Nanobody mutations against a phage head-tail adaptor, one trial at a time

The target is a phage head-tail adaptor, and the binder is a nanobody; both are numbered sequentially along the chains shown.

Target sequence: MPFYKQGITDIPTYNDGKFRLFEICQTKTTNVIDYLKDTGKDIWFEELSISDRLKFEAEDRKKKITYKIRIPQIKEITSLNVVKIGNIYHKVYNTYHFTNKNGYKQTDLTLELYPRARLEEEINDKN

Starting nanobody, the first reference: QVQLVESGGGLVQAGGSLRLSCAASGSISDFFLMGWYRQAPGKQREVVATSIGFKNTFYADSVKGRFTISRDNDKNTVDLQMNNLKPEDTADYYCRALSVSLPEGELDYWGQGTQVTVSS

Backbone model:
């Protein structure tokens, strides 16, 4: 009898939404300005619970955590990336790369509000 | 250019129920947070309930089990079902919606408020 090598229980699903991945870049002008370069990559995710929601609402902080999300593992995503969910831009605040109990490689992203994003096309007219 | 319009406030006896509704209108349709806050006379504004992202909700401890927030992203509405109301729930209730849009940055909108009075 052949051996069955795999269980099919607890297969990760990434159905809560998708994000567009951006890279933070800098202008080469005298006044250095951050801007977002579109990578063209869309990644589907699962939304995770935010354990510090009261902290987010109760304190006047410079950084506001917006989402915690789980994706298939992508080690290239760092705090130098921004993700767009719907029409809202979020900076990657933290990444956690791991293998879950069933052997699936995953990445958790903690996202924060990124309110002052400028797109590459908004500054390339100066060239 | 977003207006938040609250409705549903009023006077109700203790133990009663009210449903607050808030509609966002205007050019912005994508809010990562919509929620309800309240301010009683002589007190600071406090969070009552918020809906964040796709699956996260928050409730103040004082309203857990009695209040239910619901959000309709297609209509850009957020409702607060308030059951088993107590005199301590008497306050002005404010709708909030938070987004980010390029190039404006953070967009934090508040409604004008609706009064809820709970009599003994």

Nothing here has been measured: the structures and the outcomes are all computed, so whether any of these designs really binds is unknown.

The first trial makes two mutations in the second binding loop, CDR2: glycine 53 to lysine and threonine 57 to isoleucine. The pair is inferior by the score, and the reference stays as it is. One mutation adds a positive charge, the other swaps a small polar side chain for an oily one. The model cannot settle how the nanobody sits on the target, before or after, so no contact explains the result.

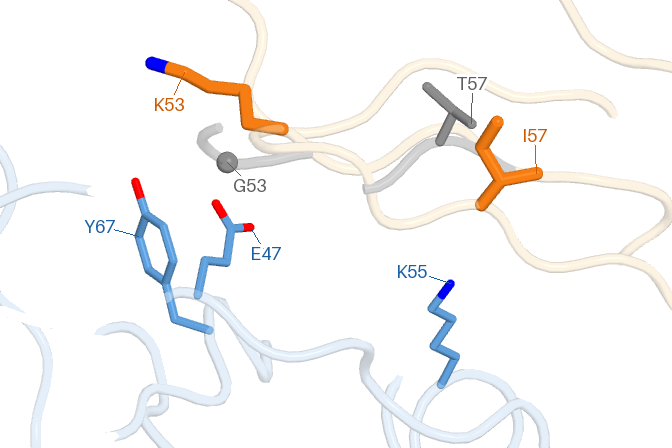
Close-up of glycine 53 to lysine and threonine 57 to isoleucine, with the old side chains gray, the new ones orange and target residues Glu47, Lys55 and Tyr67 blue. These views use one predicted model apiece and draw its polar contacts as dashes; the text follows the consensus of the predictions, so the two can differ.

Next come leucine 33 to arginine in CDR1 and asparagine 56 to lysine in CDR2. Together they are expected to hurt, and neither is kept. Both bring in positive charge, one of them in place of an oily side chain. The placement is again unsettled, so the cause stays open.

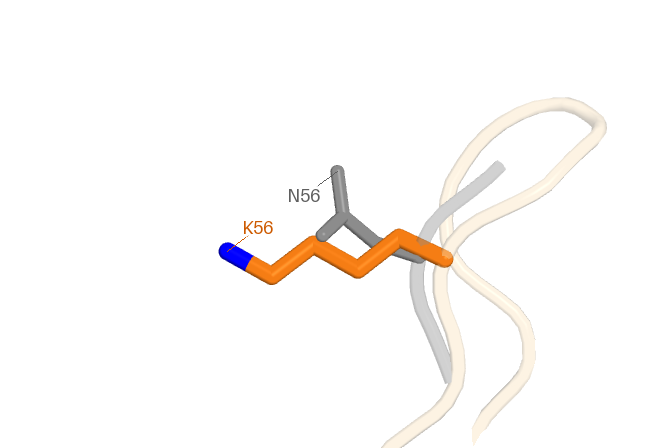
Close-up of asparagine 56 to lysine, with the old binder laid onto the new pose and no target residue close enough to be drawn.

The third trial returns to the starting nanobody with phenylalanine 54 to leucine and asparagine 56 to serine, both in CDR2. By the model, this version is less likely to bind, and the reference does not change. Both side chains shrink while keeping their general character, oily at 54 and polar at 56. Without a dependable pose, the two effects cannot be separated.

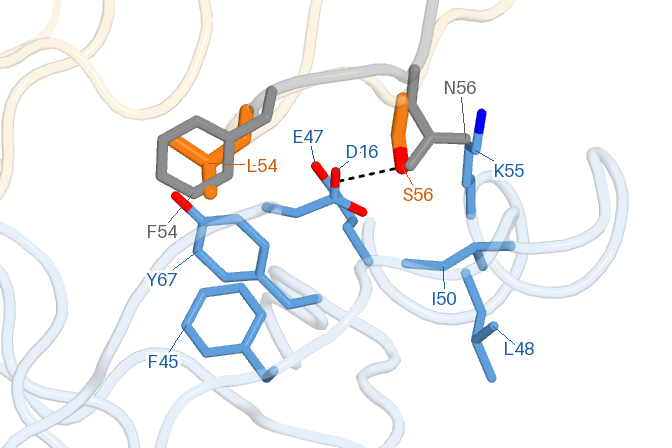
Close-up of phenylalanine 54 to leucine and asparagine 56 to serine, with target residues including Asp16, Phe45, Glu47 and Tyr67.

Three CDR2 neighbours change at once in the next trial: isoleucine 52 to leucine, phenylalanine 54 to glutamine and lysine 55 to arginine. The score puts the triple mutant below the reference, so it is dropped. Two of the swaps are conservative, while glutamine replaces an aromatic ring with a polar chain. That may be the costly step, but no reliable contacts exist to test the idea.

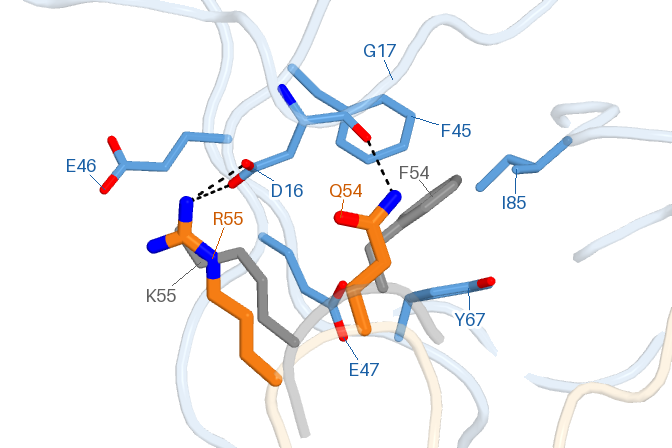
Close-up of phenylalanine 54 to glutamine and lysine 55 to arginine, with target residues including Asp16, Phe45, Glu47 and Tyr67.

Trial five combines glycine 53 to arginine in CDR2 with valine 100 to alanine and leucine 102 to glycine in CDR3. This design is inferior by the score, and the starting nanobody remains the reference. The CDR3 mutations both remove oily bulk, and the CDR2 one adds a large charged chain. Which of them matters cannot be read from an unsettled pose.

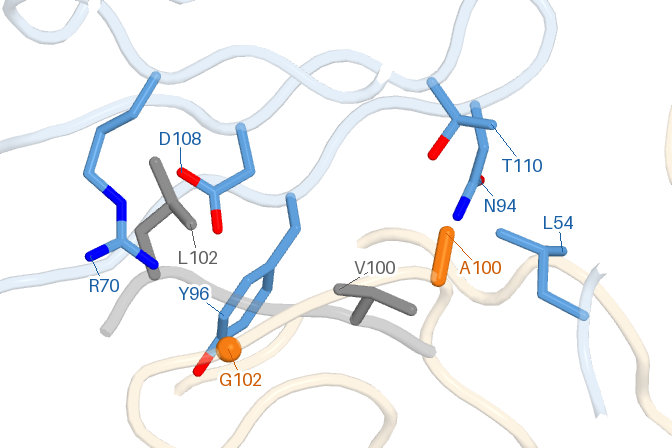
Close-up of valine 100 to alanine and leucine 102 to glycine, with the old binder laid onto the new pose and target residues including Leu54, Arg70 and Tyr96.

Now phenylalanine 54 to leucine comes back, this time with proline 103 to glycine in CDR3. The pair is superior by the score, and both mutations carry forward into a new reference. The model now settles on a pose. In it, the binder's Leu54 rests against the target's Asp16, Phe45 and Glu47, and its backbone hydrogen-bonds to Glu47. Gly103 has no lasting contact. An oily side chain plausibly suits Phe45, yet the same leucine sits in the losing third trial, so neither mutation can claim the gain.

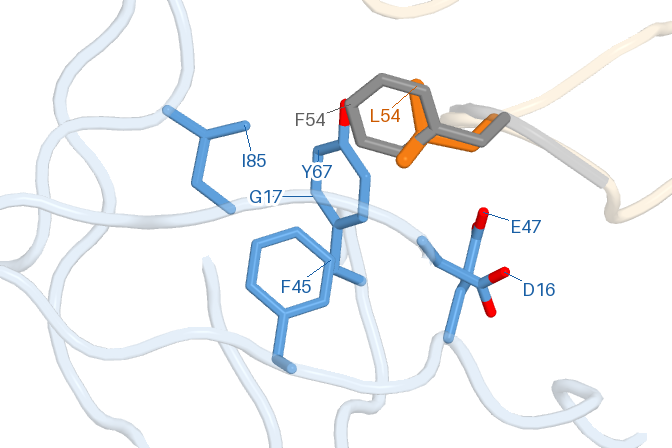
Close-up of phenylalanine 54 to leucine, with target residues including Asp16, Phe45, Glu47 and Tyr67.

Valine 100 to alanine, in CDR3, is tried alone. It is expected to help, and it joins the reference. The contacts do not show why. Val100 touches the target's Ile88, Leu113 and Pro115, whereas Ala100 keeps only Leu113. Elsewhere, the binder's Tyr37 loses a hydrogen bond to Glu59, Leu54 loses its packing against Glu47, and Arg96 comes near the target's Lys64, which has the same charge. The smaller side chain may relieve crowding, but that is a guess.

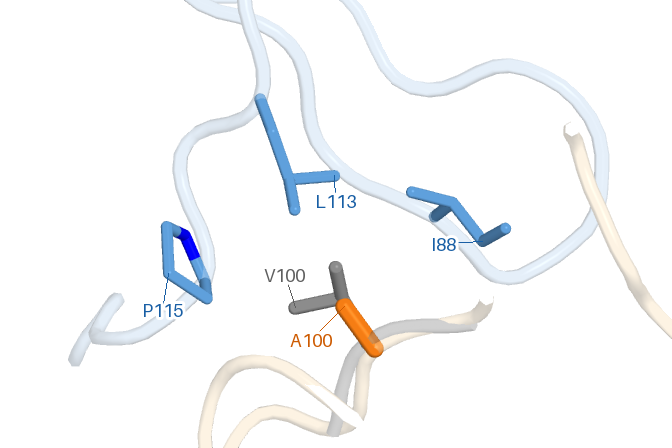
Close-up of valine 100 to alanine, with target residues Ile88, Leu113 and Pro115.

The next trial touches CDR2 and its edge: glycine 53 to asparagine, leucine 54 back to phenylalanine, and phenylalanine 58 to lysine. The combination is less likely to bind, by the model, and is set aside. Asn53 gains hydrogen bonds to Tyr67 and to the backbone of Thr66. Phe54 gives up Asp16 but reaches Glu47 and Tyr67. At 58, the phenylalanine lies against Asp52, Lys55 and Phe56 of the target, and the lysine makes only slight contact there. Its charge, close to that of Lys55, is a likely drawback.

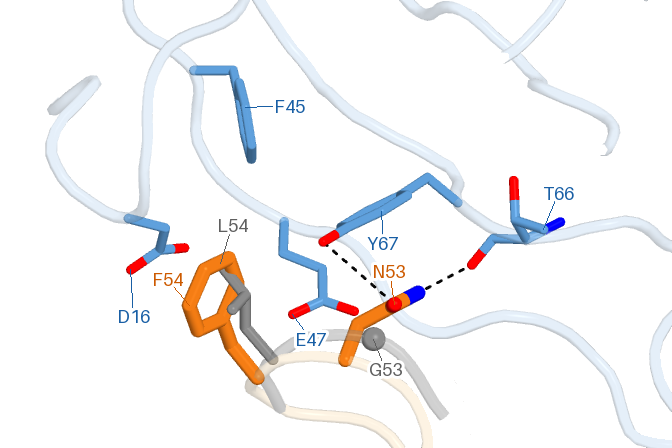
Close-up of leucine 54 to phenylalanine and glycine 53 to asparagine, with target residues Asp16, Phe45, Glu47, Thr66 and Tyr67.

Phenylalanine 32 to tyrosine in CDR1 is paired with phenylalanine 58 to asparagine in CDR2. The score rates this pair superior, and both mutations are kept. Tyr32 holds the same neighbours as the phenylalanine did: Thr66, Ile88 and Leu113. Asn58 leaves Asp52 and Phe56, stays on Lys55 and hydrogen-bonds to Glu59. Also, the binder's Arg96 no longer crowds the like-charged Lys64, which may be part of the gain. The two mutations are not separated.

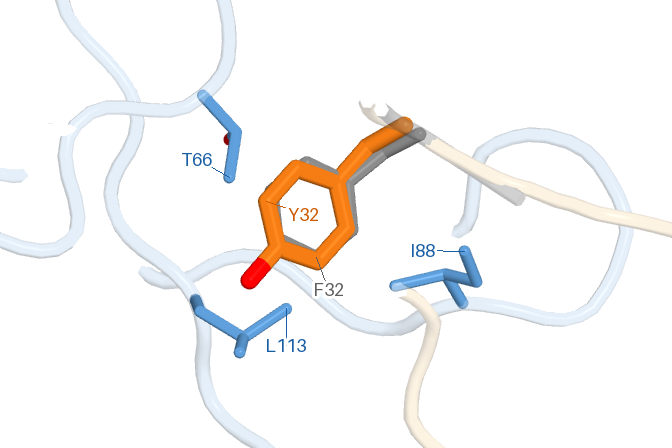
Close-up of phenylalanine 32 to tyrosine, with target residues Thr66, Ile88 and Leu113.

Leucine 33 to threonine in CDR1 goes in with glutamate 106 to methionine in CDR3. The predicted loss is large, and the reference holds. Leu33 lies against the target's Ala58 and Glu59, while Thr33 finds no stable partner. Glu106 forms salt bridges with Arg61 and Lys64; Met106 keeps contact with Arg61 and Leu113 but, being uncharged, cannot form them. That lost pairing probably weighs heavily, though the threonine may share the blame.

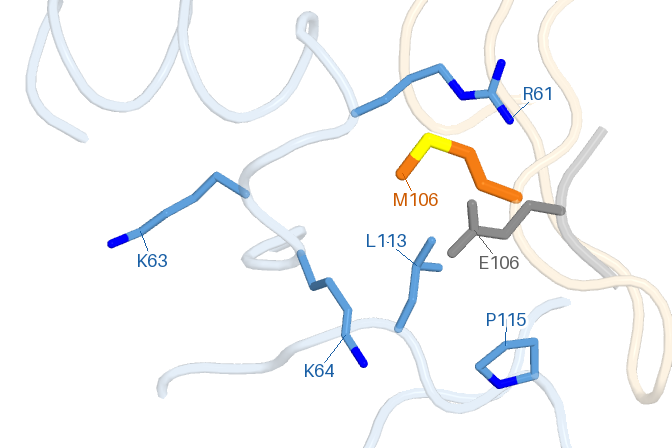
Close-up of glutamate 106 to methionine, with target residues including Arg61, Lys64, Leu113 and Pro115.

Glycine 53 to tyrosine is a single mutation in CDR2. By the model, it makes binding much less likely, and it is rejected. The glycine scarcely meets the target, whereas Tyr53 covers Tyr67 and His90 and hydrogen-bonds to His90. The price appears next door: Leu54 loses Phe45 and Tyr67, and Glu106 loses its salt bridge with Arg61. A bulky side chain here probably disturbs better-placed neighbours.

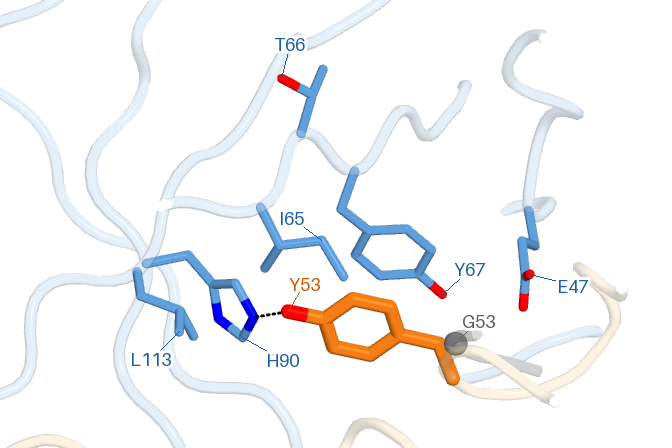
Close-up of glycine 53 to tyrosine, with target residues including Glu47, Thr66, Tyr67 and His90.

Serine 101 to tyrosine, in CDR3, is also tested alone. It is expected to hurt, so the serine stays. Ser101 has only a slight contact with Pro115, while the tyrosine lies on the target's Asn87 and Ile88. Meanwhile, the binder's Asp30 loses its contact with Gly86. That small loss does not clearly account for the result.

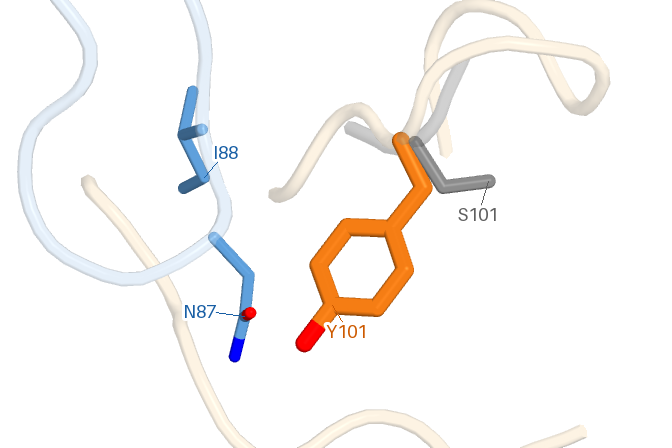
Close-up of serine 101 to tyrosine, with target residues Asn87 and Ile88.

Two CDR2 mutations follow, isoleucine 52 to proline and leucine 54 to histidine. The design is far inferior by the score, and the reference stands. Pro52 gives up the isoleucine's contact with Lys55. His54 keeps the backbone hydrogen bond to Glu47, but loses the leucine's side-chain contacts with Asp16, Phe45, Glu47 and Tyr67. Histidine is more polar, which may suit Phe45 less well, but the proline could be equally to blame.

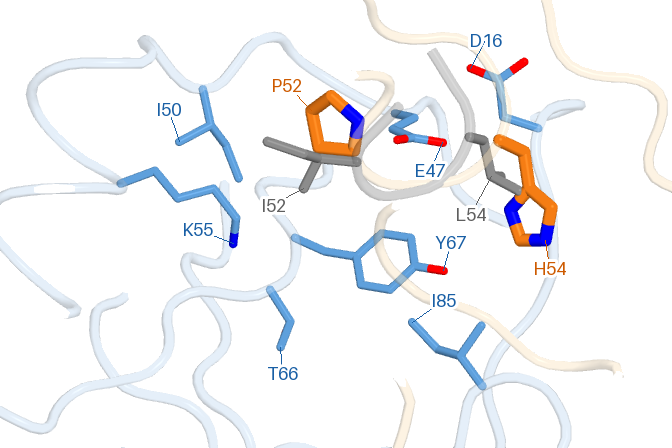
Close-up of leucine 54 to histidine and isoleucine 52 to proline, with target residues including Asp16, Glu47, Lys55 and Tyr67.

Three loops change together in the next trial: tyrosine 32 back to phenylalanine in CDR1, asparagine 58 to leucine in CDR2, and serine 101 to leucine in CDR3. The trio is more likely to bind, by the model, and all three mutations enter the reference. Phe32 keeps the tyrosine's neighbours and adds Arg61. Leu58 trades the hydrogen bond to Glu59 for contact with Phe56, and stays on Lys55. Leu101 touches Pro115 as lightly as the serine did. Oily contact between Leu58 and Phe56 may help, but credit belongs to the trio.

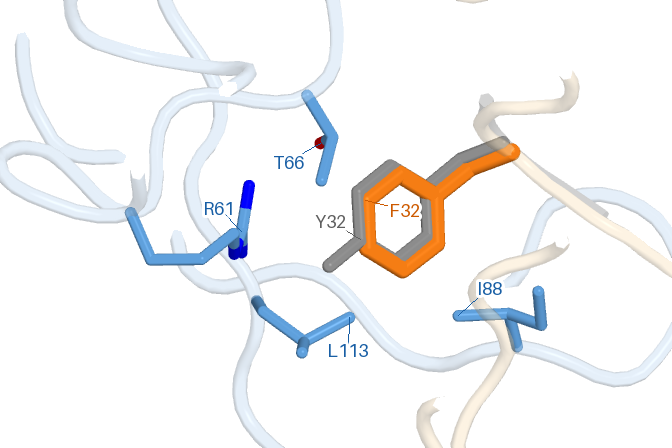
Close-up of tyrosine 32 to phenylalanine, with target residues Arg61, Thr66, Ile88 and Leu113.

In CDR2, leucine 54 to methionine is joined by leucine 58 to histidine. This pair is inferior by the score, and both leucines remain. Met54 keeps Asp16, Phe45 and the backbone hydrogen bond to Glu47, but loses Tyr67. His58 gains a hydrogen bond to Glu59 and loses Phe56. The lost oily and aromatic contacts may outweigh that new bond.

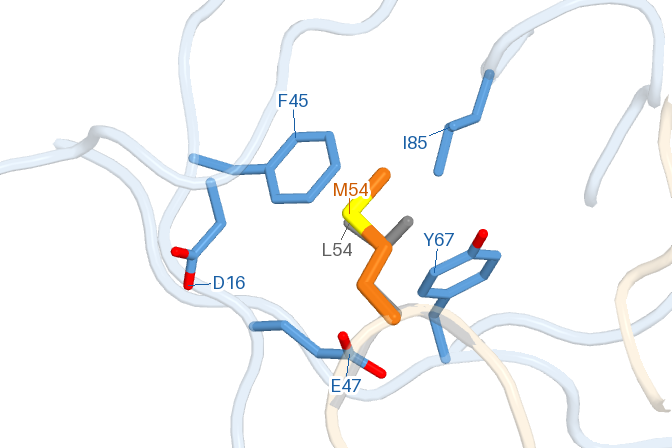
Close-up of leucine 54 to methionine, with target residues including Asp16, Phe45, Glu47 and Tyr67.

Glutamate 106 to aspartate, in CDR3, is a lone mutation that preserves the charge. Even so, it is expected to hurt badly, and the glutamate stays. Asp106 retains the salt bridges with Arg61 and Lys64 but loses Leu113, and Leu54 loses Tyr67. The shorter side chain probably fits less well, although these contacts hardly explain so large a drop.

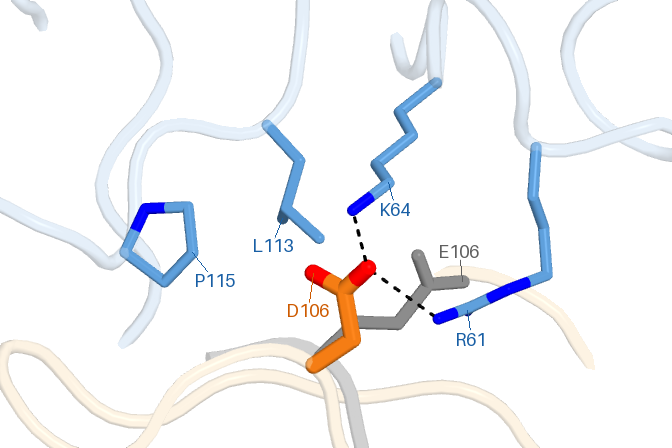
Close-up of glutamate 106 to aspartate, with target residues Arg61, Lys64, Leu113 and Pro115.

Leucine 33 to isoleucine in CDR1 is combined with alanine 100 to asparagine and glutamate 106 to methionine in CDR3. By the model, this triple mutant is much less likely to bind, and the reference is unchanged. Ile33 only grazes Ala58 and Glu59, Asn100 moves from Leu113 to Pro115, and Met106 loses Arg61 and both salt bridges. The binder's Phe32 also shifts, from Arg61, Thr66 and Ile88 towards Ile65, Tyr67 and His90. The missing negative charge is a likely contributor, though not an isolated one.

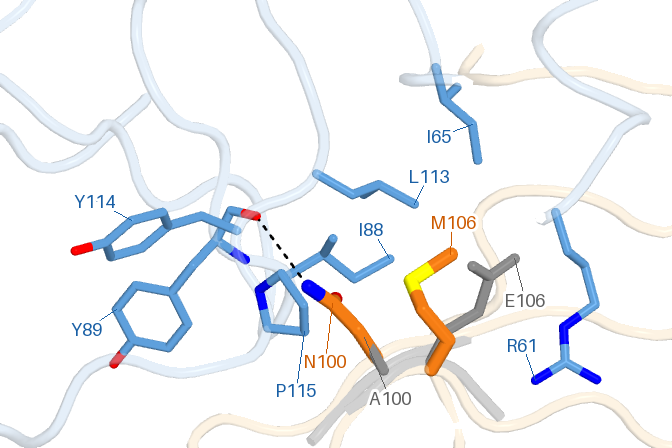
Close-up of glutamate 106 to methionine and alanine 100 to asparagine, with target residues including Arg61, Ile88, Leu113 and Pro115.

The trials end here, and the best design is the reference set by the trio at 32, 58 and 101. It differs from the starting nanobody by leucine at 54, 58 and 101, alanine at 100 and glycine at 103, and the model rates it far more likely to bind.

Best design: QVQLVESGGGLVQAGGSLRLSCAASGSISDFFLMGWYRQAPGKQREVVATSIGLKNTLYADSVKGRFTISRDNDKNTVDLQMNNLKPEDTADYYCRALSALLGEGELDYWGQGTQVTVSS

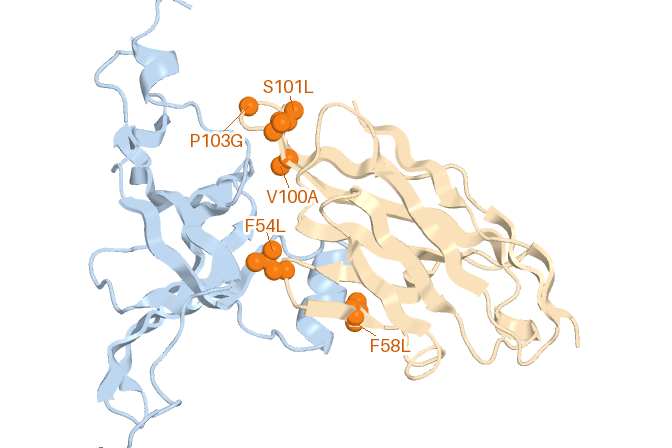
The whole final complex, with the target pale blue, the binder pale orange and the side chains that differ from the start shown as orange spheres.

So what does this target want from a binder? The predictions favor a glutamate at 106, facing the target's positive Arg61 and Lys64; aspartate alone fares far worse, so charge by itself is not enough. They favor an oily side chain at 54 against Phe45 and Tyr67, with leucine the best supported, though always tested in company. At 58, leucine beside Lys55 and Phe56 looks suitable, and lysine looks risky. Position 32 calls for an aromatic ring near Thr66, Ile88 and Leu113, but phenylalanine and tyrosine are not separated. Leucine 33 is best left alone, since its replacements all lose, each alongside other mutations.

Small residues have a place too. Alanine at 100 is favored on its own evidence, and glycine at 53 outlasts lysine, arginine, asparagine and tyrosine, with only tyrosine tested alone. At 101, tyrosine is best avoided. Other predicted contacts deserve protection, although these trials hardly probe them: Arg96 with Glu59, Lys55 with Asp16, Asp30 with Asn87, and Leu102 among Tyr89, Pro115, Ala117 and Leu119. The broad lesson is that a new contact is no guarantee of a better prediction, especially when its neighbours lose theirs.